# Editing a minibinder against a Nostocales chromosome segregation ATPase

The surface this binder covers on its target, a chromosome segregation ATPase from Nostocales, includes a short helix near the start of the chain, a long proline-rich loop and an exposed strand. The binder has 84 residues, and its first two helices and the short strand between them face this surface.

The target, possibly one domain of the full protein: MPDTSTLEPLQNMPPLQQDEPSFPLPTTGNWYLLNVRSKKRESFLKYLNLAIAQHNLQEVILEVQIPQDKVYEDIVLVNLSNFNIANSELKKVEHFQSIQRKPLSLQQVSRMIRTE

The starting binder: SPASPEYIRALAEELASIVMKAMAEPAGRRVHISERALKEKIELILRRLARELIERGLLSEEDEERLVEVGKEEVEERRRRAAQ

In silico complex, binder last:
């Protein structure tokens, strides 16, 4: 009988991931589209990171990502556990413009952040 | 009959490698991620991979939780080393 050693299947395993984003999105929060003032996105992100640290918003603002396509140059994607709490804090951040109340679908977010 | 600890460790190390590679390759520009969101994301990836191994007959259902937990420990250890 051939020895079916426990490690042999791992070496021949087919690729597990092909058409999905490289890293799955969190499921506990919702993604929202945030608009920033024209050409101020990098400055906004600096102030946002400071606000998260200073006001302990880590449990409210779970993830922040930037779309790669230049068409979205004034857009920030935020994953929020509580929209109303996050919105009240985000409005205070310099260069904040607006945030859509209707969350984005995961498919929309995936398309906006995908680089491949 | 549960898989040997050696088998589970080997699988966990392979899965941790996949997770670490996925974390190093940006799907977009990640500016911030909370520890809560990151840990949830790591566990989701590990469970999806474990479920796929079960579907392919490489892991039994009774070993799923053990693999995920060992995988989480391995990813955390690798993350700590990378932060030094």
């Amino acid at each position: 009988m051939p020895d079916t050693s426990t490690l042999e299947p791992l070496q021949n395993m087919p690729p597990l991931q092909q058409d999905e984003p490289s890293f799955p999105l969190p499921t506990t929060g919702n993604w929202y589209l945030l608009n920033v003032r024209s050409k101020k996105r990098e400055s906004f992100l600096k102030y946002l990171n400071l606000a998260i640290a200073q006001h302990n918003l880590q449990e409210v603002i779970l993830e922040v990502q930037i779309p790669q396509d230049k068409v979205y140059e004034d857009i920030v994607l935020v994953n929020l556990s509580n929209f109303n709490i996050a919105n009240s804090e985000l409005k205070k951040v310099e260069h904040f413009q607006s945030i859509q109340r209707k969350p984005l679908s995961l498919q929309q977010v995936s398309r906006m952040i995908r680089t491949e | 009959s549960p898989a040997s600890p050696e088998y589970i460790r080997a699988l966990a190390e392979e899965l941790a490698s996949i997770v670490m590679k996925a974390m190093a390759e940006p799907a977009g520009r990640r500016v911030h991620i909370s520890e809560r969101a990151l840990k949830e994301k790591i566990e989701l990836i590990l469970r999806r991979l474990a479920r796929e191994l079960i579907e392919r007959g490489l892991l039994s259902e009774e070993d799923e939780e053990r693999l995920v937990e060992v995988g989480k420990e391995e990813v955390e250890e690798r993350r700590r080393r990378a932060a030094q």

All structures and outcomes here are computed rather than measured, so read every change in binding as a prediction. Each mutant is made from and compared with the template, the best design so far, and its edits carry forward only if it becomes the new template.

## S34E+R56I

Binder Ser34, just past the strand, touches target Gln58 and shares a backbone hydrogen bond with Leu62. Binder Arg56, in the second helix, contacts target Pro14 and Leu16. The pair greatly weakens predicted affinity, and no reliable complex emerges. Glutamate may be unwelcome near target Glu59, though neither edit is tested alone.

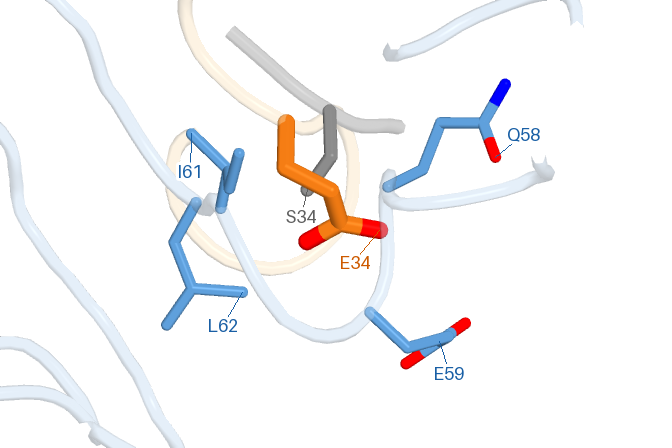
S34E near target Gln58, Glu59 and Leu62, with the old side chain gray, the new one orange and target residues blue. The close-ups each come from a single predicted structure, whose polar contacts are dashed; only those that persist from model to model count as bonds in the text.

## Y7Q+V19Y+R30Y

In the binder's first helix, Tyr7 grazes target Thr6 and Leu7, while Val19 has no lasting partner. Binder loop residue Arg30 forms a salt bridge with target Glu63 and touches Gln65. Predicted binding strength is lower than for the template. The binder's placement is too uncertain to show why.

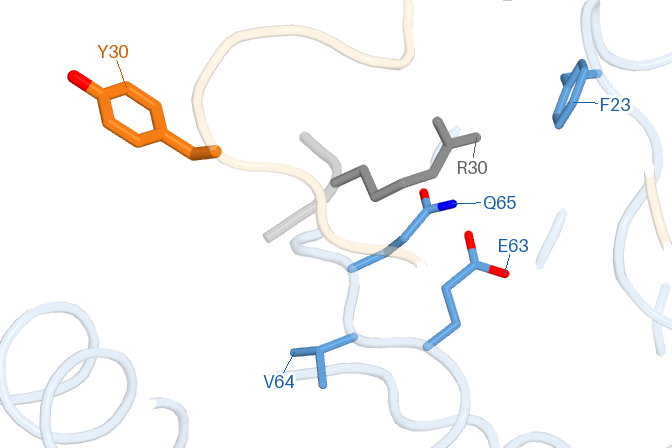
R30Y, with the designs superposed, near target Phe23, Glu63 and Gln65.

## Y7Q+K41Y+R56W

Alongside edits at binder Tyr7 and Arg56, this mutant replaces second-helix Lys41, which lies along the target loop from Phe23 to Pro26 and pairs with Glu63. The modeled grip neither tightens nor loosens appreciably. Tyr41 covers much of that loop and hydrogen-bonds to target Glu63, plausibly standing in for lysine. Binder Trp56 still touches target Pro14.

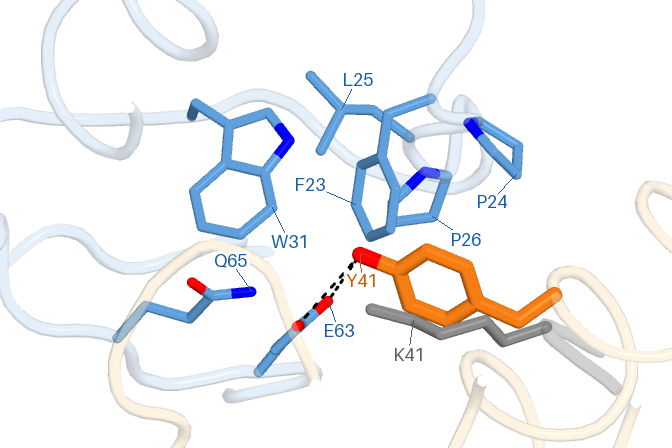
K41Y beside target Phe23 through Pro26 and Glu63.

## P26Q+R29K+I33K

Late in the binder's first helix, Pro26 makes no steady contact, while Arg29 engages target Glu42 and Ile66. Binder strand residue Ile33 rests against target Glu63. These edits make for a worse predicted binder, with no dependable pose. Losing isoleucine, which suits strands, may disturb the backbone pairing.

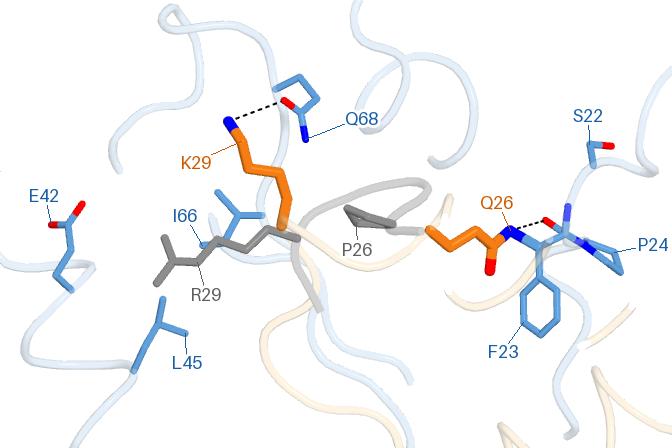
R29K and P26Q near target Phe23, Glu42 and Ile66.

## V31I+I42K+I45D

Binder strand residue Val31 nestles among target Leu45, Val64 and Ile66. In the binder's second helix, Ile42 has no regular partner and Ile45 meets target Phe23 and Pro24. The computed effect on binding is a reduction. The new contacts are unresolved, but a charge facing that nonpolar loop is probably costly.

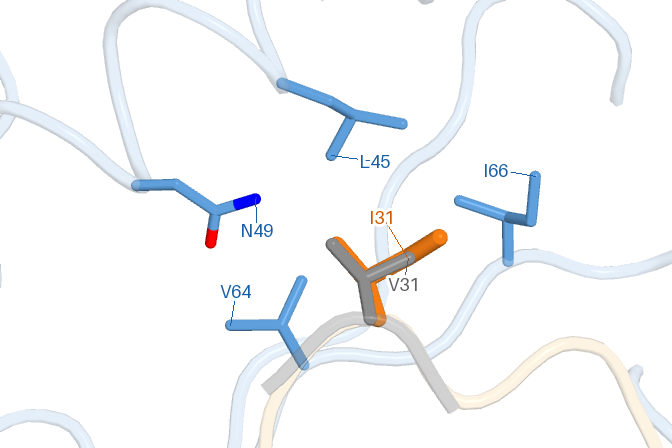
V31I among target Leu45, Val64 and Ile66.

## H32W+E40Q+I42A

Binder His32 pairs with the target strand at Val64 and touches Ile52. In the second helix, binder Glu40 hydrogen-bonds to target Thr28, while binder Ile42 lacks a partner. The edits leave predicted affinity about as it is. Trp32 keeps the pairing and reaches target Gln58, whereas Gln40 loses its contact, so gains and losses may cancel.

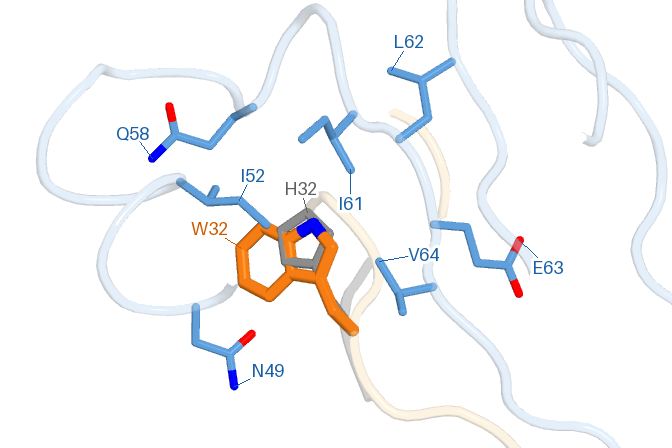
H32W near target Ile52, Gln58 and Val64.

## V19W+E52M

Binder Val19 has no consistent contact, and second-helix Glu52 only brushes target Leu16. Computed binding strength seems level with the template. Trp19 finds no partner either. Met52 settles against target Pro14, but binder Arg56 loses its hydrogen bond there, perhaps offsetting the gain.

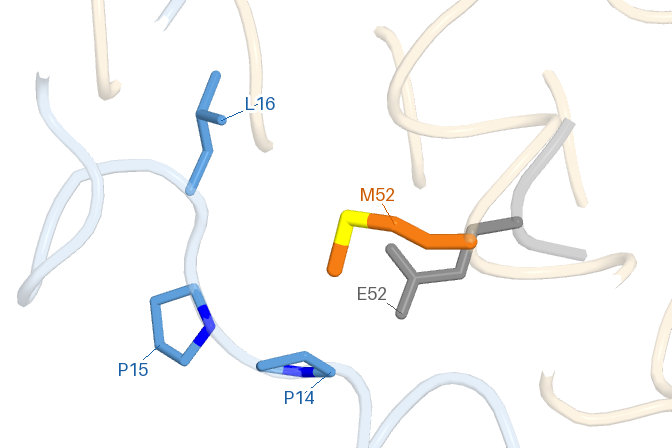
E52M beside target Pro14, Pro15 and Leu16.

## I33F+L49F

Binder Ile33 leans on target Glu63, and second-helix Leu49 on target Leu16. With both changed to phenylalanine, the predicted grip loosens sharply. No trustworthy bound arrangement results. One or both rings may be too bulky for the available space.

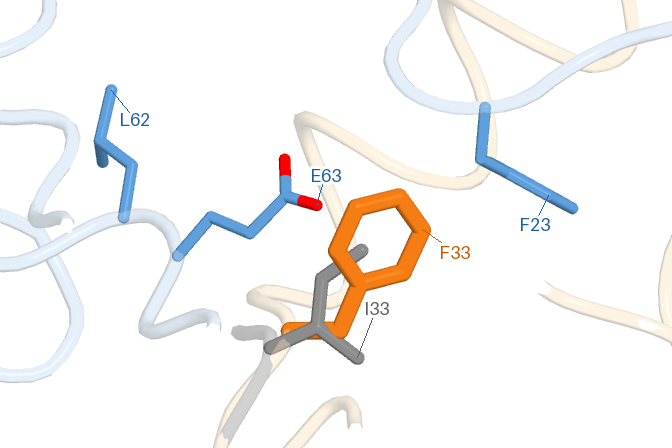
I33F near target Phe23, Leu62 and Glu63.

## M23L+A27N+R56H

Binder first-helix residues Met23 and Ala27 touch target Phe23 and Ile113, respectively, and binder Arg56 bonds to target Pro14. The edits make for an essentially unchanged binder in the prediction. Asn27 adds hydrogen bonds to target Pro21 and Gln68, Leu23 loses its contact, and His56 stays against target Pro14. Extra hydrogen bonds need not pay, perhaps because they replace bonds to water.

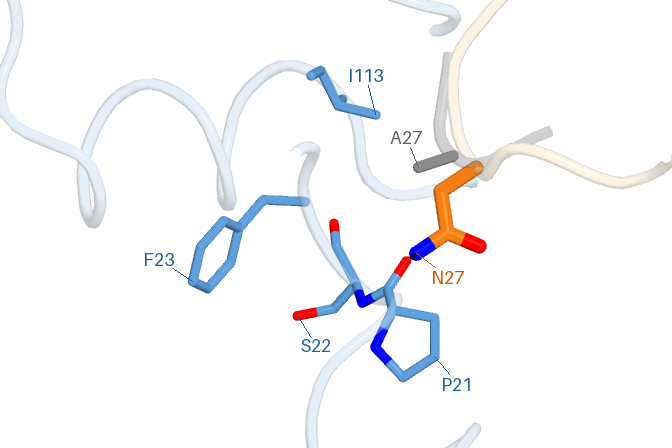
A27N near target Pro21, Phe23 and Ile113.

## L11I+H32R+R48Y

Binder Leu11, in the first helix, touches target Leu10, binder His32 lies along the target strand, and second-helix Arg48 skims target Glu20 and Pro24. The expected effect is reduced binding. The pose is uncertain, but charged arginine may suit the nonpolar patch at target Ile52 and Val64 less than a ring does.

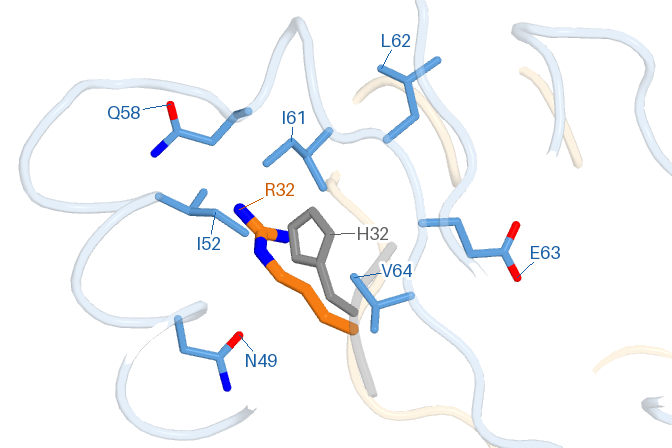
H32R near target Ile52, Ile61 and Val64.

## E14D+R29G+R30K

Binder first-helix Glu14 scarcely reaches target Leu10, while binder Arg29 and Arg30 form salt bridges with target Glu42 and Glu63. The combination weakens modeled affinity and leaves the binder without a clear placement. Glycine might make the approach to the strand too flexible.

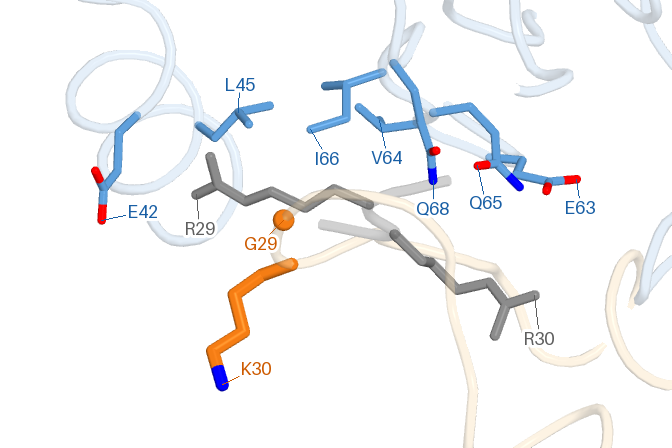
R29G and R30K near target Glu42, Glu63 and Ile66.

## A22K+L38A+L44I

Binder first-helix Ala22 grazes target Ser22 and Phe23. In the binder's second helix, Leu38 rests on target Phe23 and binder Leu44 brushes target Leu25 and Thr27. Predicted binding strength is about level with the template. Lys22 reaches target Gln18 and Ile44 meets target Pro24, possibly compensating for the contact Ala38 gives up.

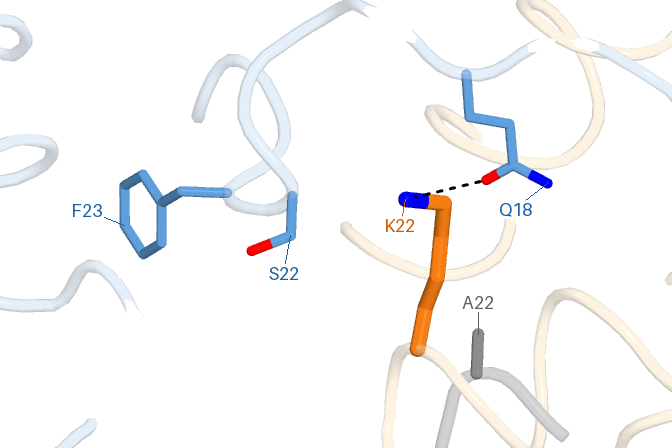
A22K near target Gln18, Ser22 and Phe23.

## S34I+E40N+K41D

Binder Ser34, Glu40 and Lys41 make polar contacts with target Leu62, Thr28 and Glu63, respectively. The computed grip loosens greatly, and no convincing complex forms. Repulsion between Asp41 and target Glu63 is a likely contributor, although this is also another poor result for a mutant lacking Ser34.

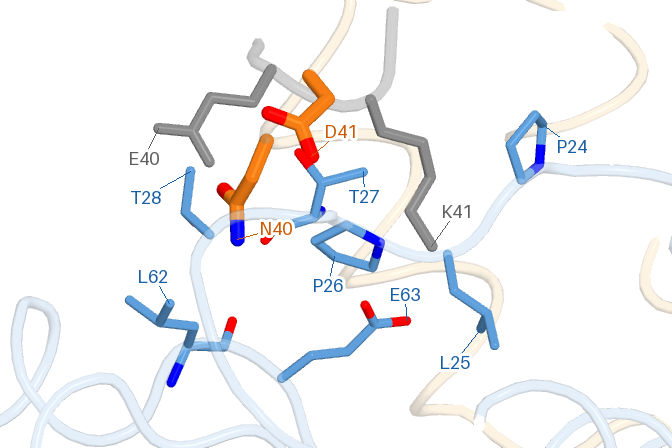
K41D and E40N, with the designs superposed, near target Pro26, Thr28 and Glu63.

## R30I+I45A

Binder Arg30 contacts target Glu63 and Gln65, and binder Ile45 presses on target Phe23 and Pro24. The pair makes for a far better predicted binder, which becomes the template.

Ile30 gives up the salt bridge but stays against target Gln65, and Ala45 keeps target Pro24. Binder Glu40 gains contacts with target Pro26 and the Thr27 backbone. Smaller nonpolar side chains may let the target loop settle more comfortably, but the two edits cannot be credited separately.

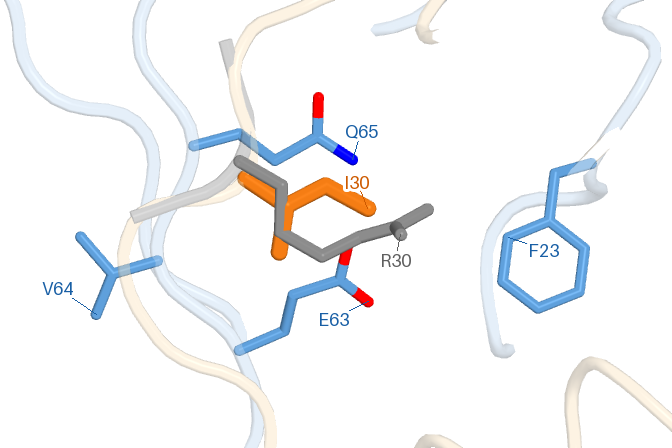
R30I near target Phe23, Glu63 and Gln65.

## V31K+K41R+R56G

In the new template, binder Val31 touches target Leu45, Val64 and Ile66, binder Lys41 links the target loop to Glu63, and binder Arg56 bonds to the backbone of target Pro15. The predicted effect is an improvement, so all three edits enter the template.

Lys31 keeps the strand pairing, and its backbone bonds to target Asn49. Arg41 retains the salt bridge and adds a bond to the backbone of target Phe23, while Gly56 has no stable contact. The added bonds could help, but the contacts do not identify which edit matters.

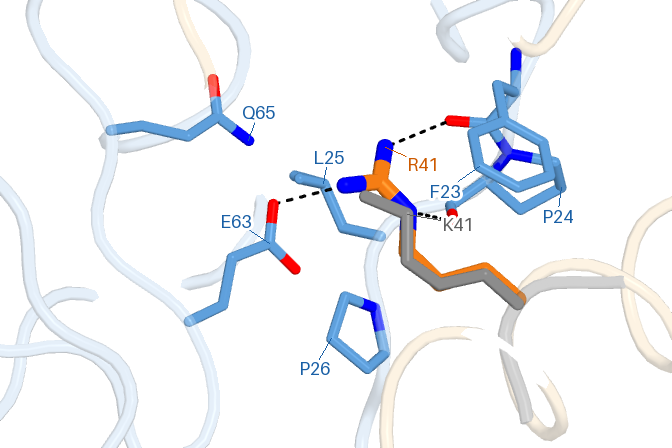
K41R beside target Phe23, Pro24 and Glu63.

## P26A+K31V+R41K

Binder Pro26 now touches target Phe23. The other edits return binder Lys31, against target Leu45 and Ile66, and binder Arg41, between the target loop and Glu63, to their starting identities. Predicted affinity improves, and this mutant becomes the template.

Ala26 stays on target Phe23, Val31 regains its packing against target Val64, and Lys41 keeps the salt bridge. Alanine may suit the helix better, and valine the nonpolar patch. The net gain over the R30I+I45A template comes from P26A+R56G, so it requires neither Lys31 nor Arg41.

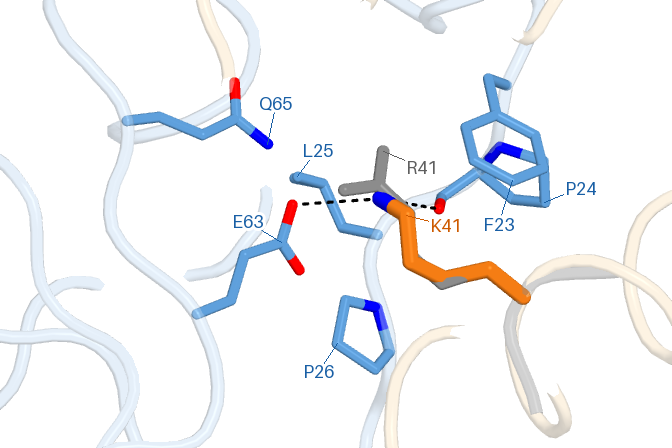
R41K, with the designs superposed, beside target Phe23, Pro24 and Glu63.

## L11I+I42V

Binder Leu11 now meets target Leu7, and binder Ile42 meets target Phe23. Modeled binding strength seems level with the template. Both replacements keep those partners, suggesting that these sites tolerate modest changes in nonpolar shape.

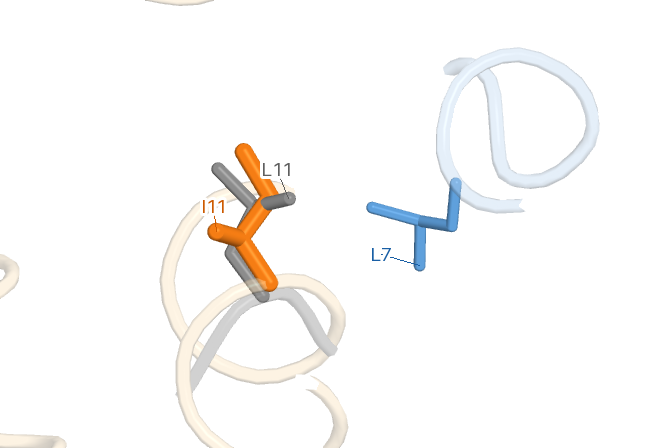
L11I beside target Leu7.

## K41V+R48L+L58Y

Binder Lys41 bonds to target Glu63 and the Pro24 backbone. Binder Arg48 now bonds to target Glu20 and the backbones of Pro21 and Ser22, while binder loop residue Leu58 touches target Pro9. The predicted grip loosens.

Val41 still lies against the target loop but makes no polar bonds, and Leu48 disengages. Tyr58 spreads onto target Asn12, Met13 and Pro14, apparently without making up for the lost salt bridges and hydrogen bonds.

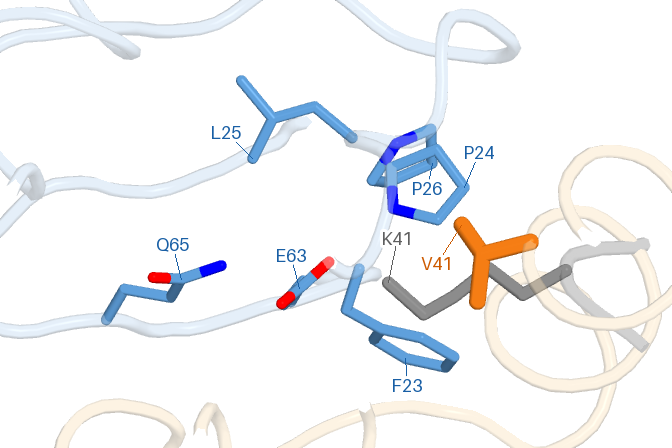
K41V beside target Phe23 through Pro26 and Glu63.

## What this target wants from a binder

The best design is P26A+R30I+I45A+R56G relative to the start, and it is predicted to bind far better.

Its sequence: SPASPEYIRALAEELASIVMKAMAEAAGRIVHISERALKEKIELALRRLARELIEGGLLSEEDEERLVEVGKEEVEERRRRAAQ

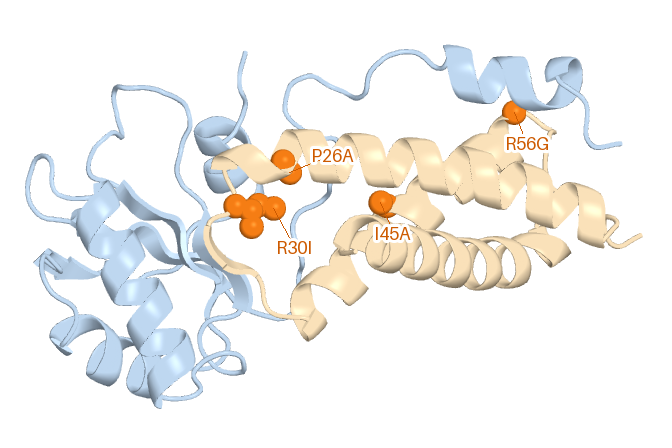
The final complex, with the target pale blue, the binder pale orange and side chains that differ from the start as orange spheres.

The predictions favor backbone pairing between binder residues 29 to 34 and target Leu62 through Ile66. On the binder side, this goes with Arg29, nonpolar Ile30 and Val31, a ring at 32, Ile33 and small Ser34. Every mutant that changes 29, 33 or 34 fares worse, though always with other edits present.

Around target Phe23 and Pro24, the predictions favor a nonpolar binder surface, with alanine at 26 and 45. Polar binder residues border it: Glu40 bonds to target Thr27 and Thr28, binder Arg48 reaches target Glu20, and binder position 41 does best with a long hydrogen-bond donor that reaches target Glu63. Binder position 56 appears to need no side chain.

The changes to avoid, judging from combined edits, are acidic residues at binder positions 34, 41 or 45, phenylalanine at both 33 and 49, and trading the polar contacts at 41 and 48 for nonpolar side chains.